# Editing an antibody against a Nocardioides DUF1059 protein

The surface this antibody covered centred on a loop, where a phenylalanine and an isoleucine sat among polar side chains and backbone groups, with helices close by. It belongs to a DUF1059 domain-containing protein from Nocardioides.

Target sequence: MTAYAGACQDLGFICDWRVSADRRSAAVDGLVDHLNEIHATGSTSPALSAVVDSHITETPAGTSGGAHTKEHAS

Starting antibody Fv: VH: EVQLVESGGGLVQPGGSLRLSCAASGFTFSKSIMVWVRQAPGKGLEWVAFIVHVIDITYYADTMKGRFTISRDNSKNTLYLQMNSLRAEDTAVYYCTRLAQGYFMLDVWGQGTLVTVSS VL: DIQMTQSPSSLSASVGDRVTITCSASSSNNFLYWYQQKPGKSPKPWIYRASNLESGVPSRFSGSGSGTDFTLTISSLQPEDFATYYCQHASSIRMTFGQGTKVEIK

Co-folded model of the target and the binder:
């Protein structure tokens, strides 16, 4: 059983939002929908789904992400 | 060491143009949100623009929209600000700064470069 | 469209005083930051995500608040705390700085 996850901040946005889904296409679609709705990306990148897909990770089923706090570093 | 060094400031007449550069070192520039912030003499900080790193998407303060263009060249680790149709109120020190991944703070600042728009 | 109101615009206080600076945002989230700037220098990161001290910031500083109202507090003002302090909000599409608070030591 496999989960697919993505984080909006890994695409370079000021955002804590994450997606997790049972299928890669669902994770991609969810993150694309989020980007278009929140970051107004729909008019600027015809290949947005492909870029998002390259940032989706495969994880064990039931793994979910919360908000990240970056470890404090110099 | 993480460093940002701005250049390209100077004296320019109203209506003129100037391109600022920011040389980055000590971090993965291509994976960083980069930001321009300015400060008029004796005044507060004012955000100018930022550029995200994965998609060529740029965001501008309303007062700069249409006159200023932020861009980056990842092969040269350099951030740019093209400023056109300059006005006296654009006189400021222009800072290049980096947005920290994760906690989204402007964590590294250059020394700034002074732009003076005057006849 | 985020509006930021920072107050006071300036203050003078004695060494040892408790100082409080406020920042109000027109929209709610925890992407609120504080910077310290001394004359002739670039701003320094100071407090991130409303309440977290940046490395090297003295423990007499604290940040608090959530939603729309935030504070920076200096529990016992020291001479080296002379500076201008800025709050800054970040949204998905813009950043906004407060007007700044100049802190002067008597």
């Amino acid at each position: 059983m496999t989960a697919y996850a993505g984080a909006c901040q890994d695409l370079g946005f000021i955002c804590d939002w994450r997606v997790s889904a049972d299928r890669r296409s669902a994770a991609v679609d969810g993150l694309v929908d989020h980007l278009n709705e929140i970051h107004a990306t729909g008019s600027t990148s015809p290949a947005l789904s492909a870029v998002v897909d390259s940032h989706i990770t495969e994880t064990p089923a039931g793994t979910s992400g919360g908000a990240h706090t970056k470890e404090h570093a110099s | 060491e993480v460093q940002l060094v701005e250049s390209g400031g100077g004296l320019v007449q109203p209506g003129g143009s100037l391109r600022l550069s920011c040389a980055a070192s000590g971090f993965t520039f291509s994976k960083s949100i980069m930001v321009w912030v300015r400060q008029a003499p004796g005044k507060g900080l004012e955000w100018v623009a930022f550029i995200v790193h994965v998609i060529d998407i740029t965001y501008y303060a309303d007062t700069m929209k249409g006159r200023f263009t932020i861009s980056r060249d990842n092969s040269k680790n350099t951030l740019y600000l093209q400023m056109n149709s300059l006005r006296a109120e654009d006189t400021a020190v222009y800072y290049c700064t980096r947005l920290a991944q994760g906690y989204f703070m402007l964590d590294v600042w250059g020394q700034g470069t002074l732009v003076t728009v005057s006849s | 469209d985020i509006q930021m109101t920072q107050s006071p615009s300036s203050l003078s206080a004695s060494v040892g005083d408790r100082v409080t600076i406020t920042c109000s945002a027109s929209s709610s989230n925890n992407f609120l930051y504080w910077y310290q700037q001394k004359p002739g220098k670039s701003p320094k990161p100071w407090i991130y995500r409303a309440s977290n001290l940046e490395s090297g910031v003295p423990s007499r500083f604290s940040g608090s608040g959530s939603g729309t109202d935030f504070t920076l507090t200096i529990s016992s003002l020291q001479p080296e705390d002379f500076a201008t302090y800025y709050c800054q909000h970040a949204s998905s599409i813009r950043m906004t700085f407060g007007q700044g608070t100049k802190v002067e030591i008597k």

All structures and binding outcomes here were predicted by computer, not measured. Antibody residues are labelled VH or VL and numbered sequentially along each chain, rather than by an antibody scheme. Each design was built on, and compared with, the best so far, called the template.

## VH I55L + VL A90Y

VH Ile55, in CDR-H2, rested on target Phe13, while VL Ala90, in CDR-L3, only grazed target Ile14. With leucine and tyrosine in their places, the design ranked better and became the template.

VH Leu55 lay against a target helix at Ala47, Leu48 and Val51, and VL Tyr90 packed against target Ile14. Either edit could have helped by burying more hydrophobic surface.

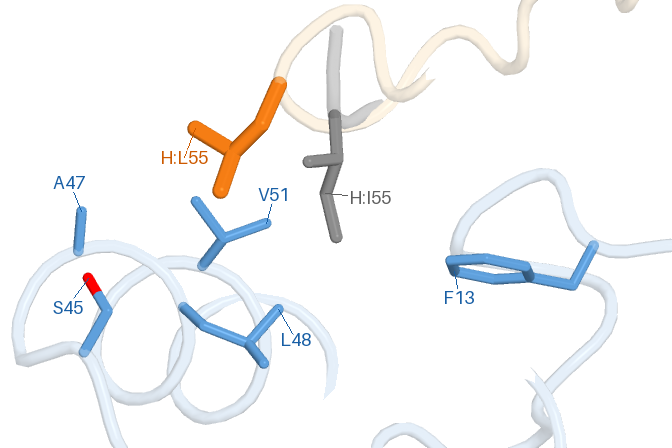
VH I55L, with the old side chain gray, the new one orange, and target Phe13, Ala47, Leu48 and Val51 blue. Dashes in these pictures mark polar contacts in a single prediction; a bond that most other predictions lack is treated as absent in the text.

## VH G102R + VL Y90G

Arginine replaced VH Gly102, a CDR-H3 residue that brushed target Gln9 and Asp16, and glycine replaced VL Tyr90 on target Ile14. The pair was predicted to be tolerated, with no real gain, so the template stayed.

VH Arg102 hardly reached target Gln9, and VL Gly90 made no lasting contact. The VL ring seemed dispensable, although contacts gained elsewhere may have compensated.

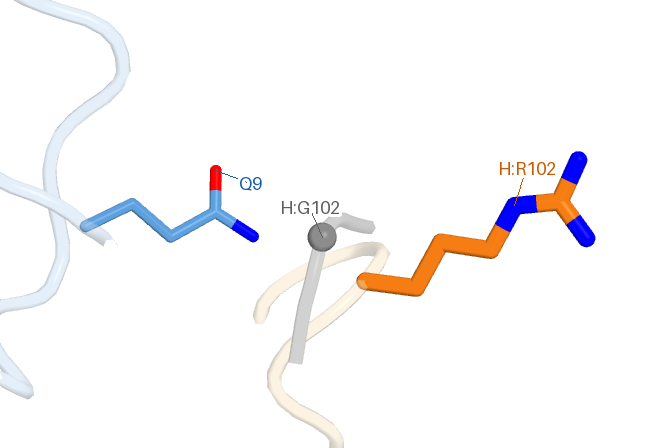
VH G102R beside target Gln9.

## VH Y59V + VL N52D

VH Tyr59, hydrogen-bonded to the backbone of target His39, became valine. VL Asn52, which had no stable target contact, became aspartate. This design ranked far worse and was dropped.

The complex could not be modelled reliably, leaving the new contacts unknown. Valine lacks tyrosine's reach and hydroxyl, a plausible cause, though the added VL charge may have contributed.

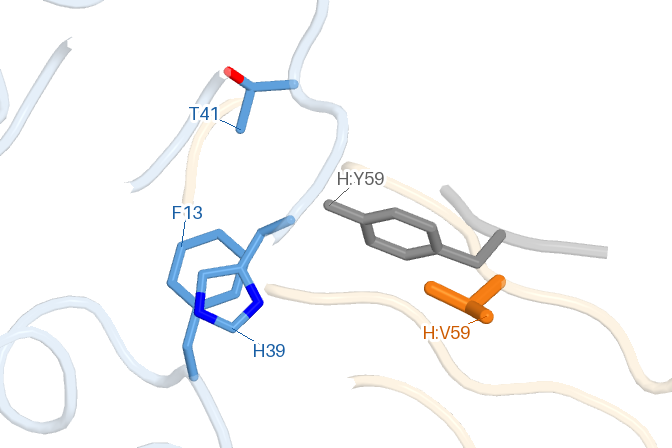
VH Y59V with target Phe13, His39 and Thr41.

## VH H53N + VL Y90R

Asparagine took over from VH His53, which leaned on target Leu11, and arginine from VL Tyr90, on target Ile14. The result was a poorer predicted binder and was set aside.

VH Asn53 only skimmed target Leu11 and Gly12, while VL Arg90 still met target Ile14. Looser packing, or a charge beside a hydrophobic residue, might explain the decline.

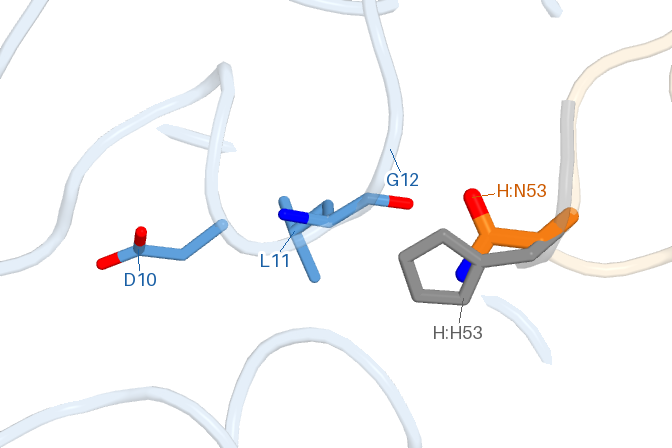
VH H53N near target Asp10, Leu11 and Gly12.

## VL F31Y + VL Y48I

VL Phe31, lying against target Asp16, gained a hydroxyl, and VL Tyr48, a framework residue without steady target contact, became isoleucine. The design ranked about level with the template, which was retained.

VL Tyr31 hydrogen-bonded to both the backbone and side chain of target Asp16. Such bonds may only have repaid the cost of displacing water.

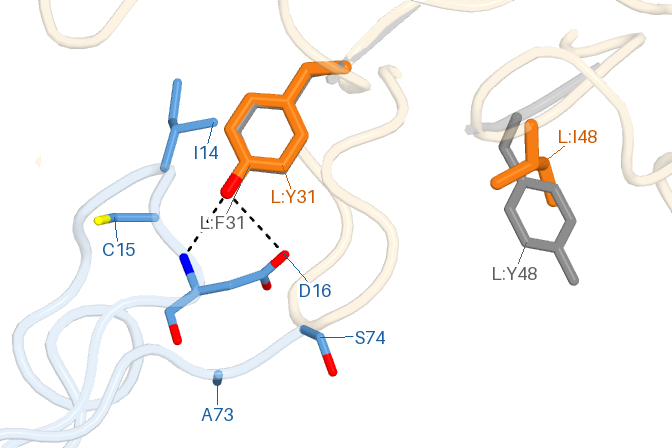
VL F31Y + VL Y48I with target Ile14, Cys15 and Asp16.

## VH I57Y + VH L99P

VH Ile57 touched target Thr41, and VH Leu99 touched target Ile14. Changing them to tyrosine and proline was predicted to be roughly neutral, and neither edit was kept.

VH Tyr57 held the same contact. VH Pro99 and Phe50 eased off target Ile14, but VH Ile33 picked it up, perhaps offsetting the loss.

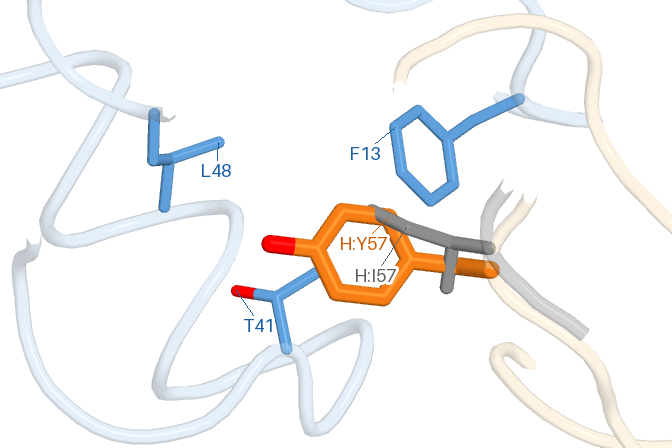
VH I57Y among target Phe13, Thr41 and Leu48.

## VH Y59F + VL Y90N

VH Tyr59 lost the hydroxyl that bonded to the backbone of target His39, while VL Tyr90, on target Ile14, became asparagine. The combination was predicted to be damaging and went no further.

No dependable binding geometry emerged. Suspicion fell on the missing VH hydroxyl, since removing the VL ring had been tolerated earlier, but the edits were not tested separately.

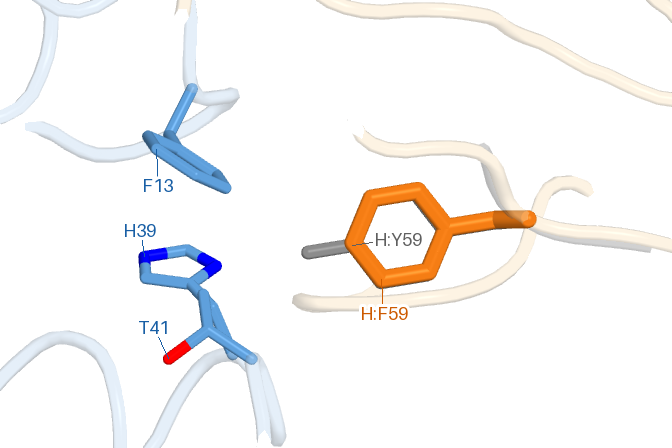
VH Y59F alongside target Phe13, His39 and Thr41.

## VH H53F + VL F31Y

Phenylalanine replaced VH His53 beside target Leu11, and tyrosine again replaced VL Phe31 on target Asp16. This was a better predicted binder, and it took over as template.

VH Phe53 settled on target Gly12, and VL Tyr31 again bonded to target Asp16. Glycine leaves backbone exposed for a flat ring to cover. That may have been the benefit, given the earlier level result with VL F31Y, though VH H53F was never tried alone.

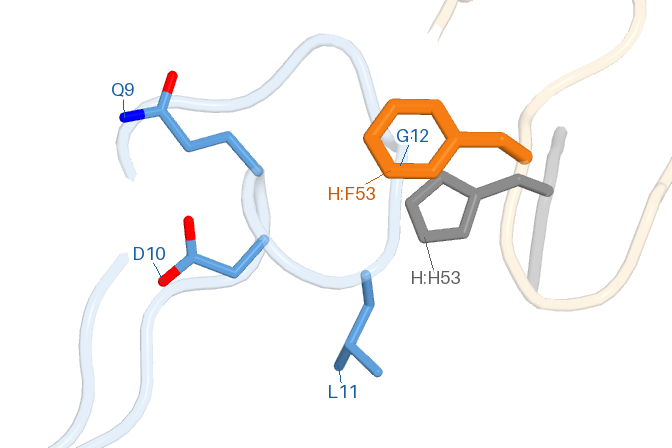
VH H53F by target Gln9, Asp10, Leu11 and Gly12.

## VH V52I + VH L55Y

VH Val52, against target Gly12 and Phe13, grew to isoleucine, and VH Leu55, on target Val51, grew to tyrosine. The design ranked worse, leaving the template unchanged.

VH Ile52 kept the same partners and VH Tyr55 met target Ala47 and Val51, but VH Ile33 lost target Phe13. The extra bulk may have crowded a snug region.

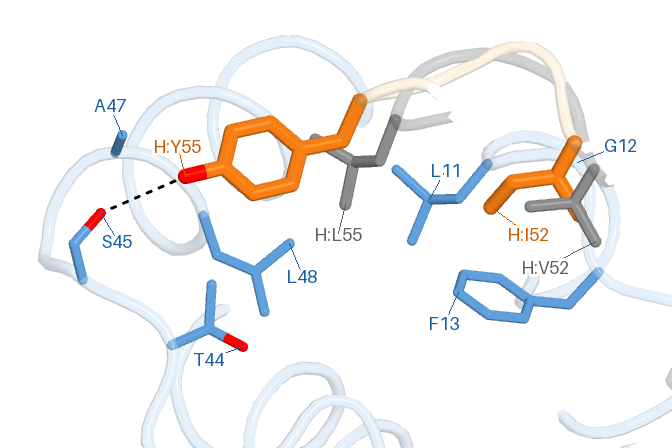
VH V52I + VH L55Y with target Gly12, Phe13, Ala47 and Leu48.

## VH G102Y + VL Y90N

VH Gly102, in only glancing contact with target Gln9, Asp16 and His68, became tyrosine. VL Tyr90, on target Ile14, became asparagine. The pair was predicted to be advantageous and was carried forward.

VH Tyr102 covered target Gln9 and Asp10 and hydrogen-bonded to the latter, while VL Asn90 stayed against target Ile14. Filling a nearly vacant spot with a polar-tipped ring was a likely contributor.

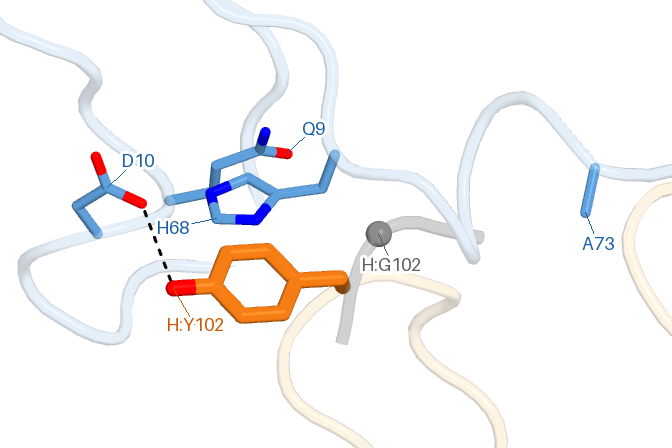
VH G102Y near target Gln9, Asp10 and His68.

## VH I33T + VH F104Y

VH Ile33, in CDR-H1, sat on target Gly12, and VH Phe104 on target Ile14 and Cys15. Threonine and tyrosine there gave a design that ranked better and became the template.

VH Thr33 hydrogen-bonded to the backbone of target Gly12. VH Tyr104 preserved the ring's packing and bonded to target Gln9, Asp16 and the Cys15 backbone. Both new hydroxyls apparently found partners, so either edit may have helped.

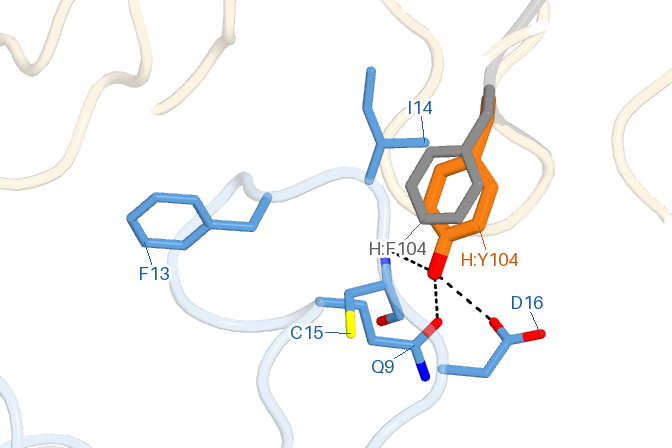
VH F104Y with target Gln9, Ile14, Cys15 and Asp16.

## VH V52N + VL S92D

Asparagine replaced VH Val52 on target Gly12 and Phe13. Aspartate replaced VL Ser92, which hydrogen-bonded to the target Ile38 backbone and, through its own backbone, to target His39. This far poorer predicted binder was discarded.

VH Asn52 gained bonds to the target backbone at Leu11 and Gly12, but VL Asp92 merely touched its former bonding partners, and VH Leu55 lost target Val51. Those losses, or the cost of burying polar groups, probably outweighed the new bonds.

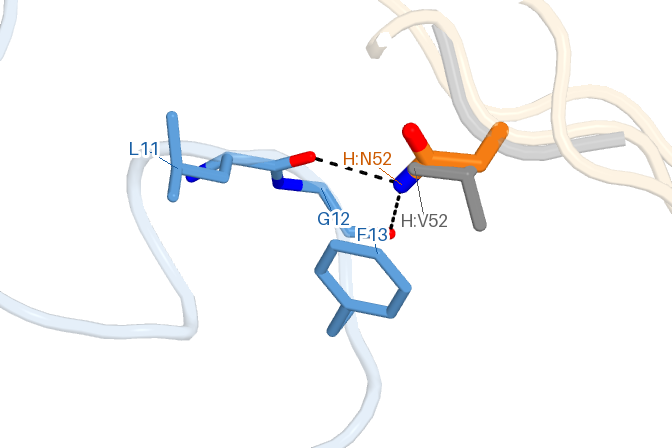
VH V52N beside target Leu11, Gly12 and Phe13.

## VH L55W + VL S92T

VH Leu55, against target Ala47, Leu48 and Val51, became tryptophan, and VL Ser92, bonded to target Ile38 and His39, became threonine. The design ranked worse and was not adopted.

VH Trp55 reached the same helix residues as leucine. VL Thr92 lost the hydrogen bonds despite retaining a hydroxyl, suggesting that its extra methyl, or the large VH ring, disturbed the fit.

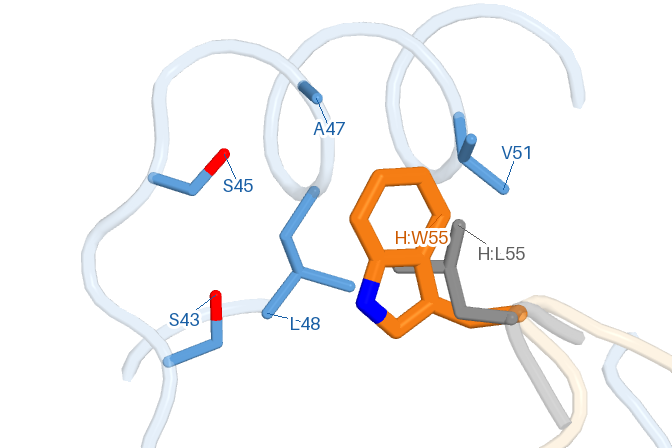
VH L55W with target Ala47, Leu48 and Val51.

## VH V52A + VH Y59G

VH Val52, on target Gly12 and Phe13, was shortened to alanine, and VH Tyr59, packed against and bonded to target His39, to glycine. These edits were predicted to be severely damaging, and the template stood.

VH Ala52 kept only target Phe13, and VH Gly59 made no consistent contact. VL Ser92 also lost its bond to target Ile38, hinting that the disruption spread across the interface.

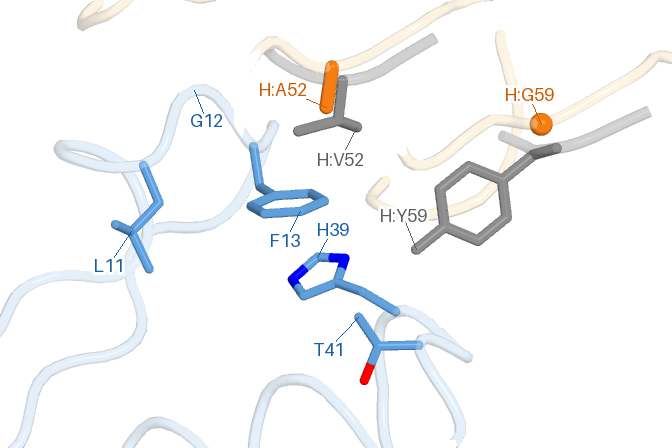
VH V52A + VH Y59G with target Gly12, Phe13 and His39.

## VH Q101R + VH Y102R

VH Gln101 bonded to the target backbone at Gln9 and Asp10, while VH Tyr102 packed against the former and bonded to the latter. With arginine at both positions, the design ranked about the same, and the template remained.

Both arginines merely brushed target Gln9. The contacts did not explain why so little changed.

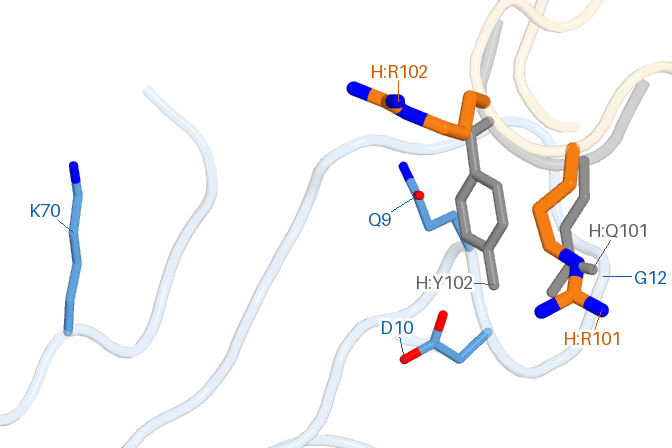
VH Q101R + VH Y102R near target Gln9, Asp10 and Gly12.

## What the predictions favored

The best design ranked far better than the start and had a confidently modelled interface. It carried VH I33T + H53F + I55L + G102Y + F104Y and VL F31Y + A90N.

Final sequence: VH: EVQLVESGGGLVQPGGSLRLSCAASGFTFSKSTMVWVRQAPGKGLEWVAFIVFVLDITYYADTMKGRFTISRDNSKNTLYLQMNSLRAEDTAVYYCTRLAQYYYMLDVWGQGTLVTVSS VL: DIQMTQSPSSLSASVGDRVTITCSASSSNNYLYWYQQKPGKSPKPWIYRASNLESGVPSRFSGSGSGTDFTLTISSLQPEDFATYYCQHNSSIRMTFGQGTKVEIK

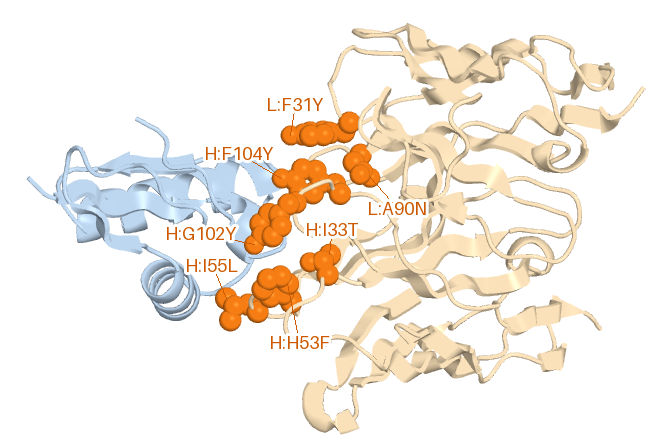
The final complex, with the target pale blue, the binder pale orange, and side chains that differ from the start as orange spheres.

Because edits came in pairs, preferences at single positions remain inferences. The predictions favored hydrophobic cover for target Leu11 through Ile14, supplied by VH Phe50, Val52, Phe53, Val54 and Leu99, with a medium-sized VH Leu55 on the nearby helix.

Around that core, they favored well-placed hydroxyls: VH Thr33 at target Gly12, VH Tyr104 between target Gln9 and Asp16, and especially VH Tyr59 and VL Ser92 at target His39 and Ile38. VL Arg49, never edited, formed a salt bridge with target Asp16. VL position 90 and VH positions 101 and 102 were more forgiving.

The changes to avoid, by these predictions, were replacing VH Tyr59 or VL Ser92, altering the size or polarity of VH Val52, and putting a large aromatic ring at VH position 55.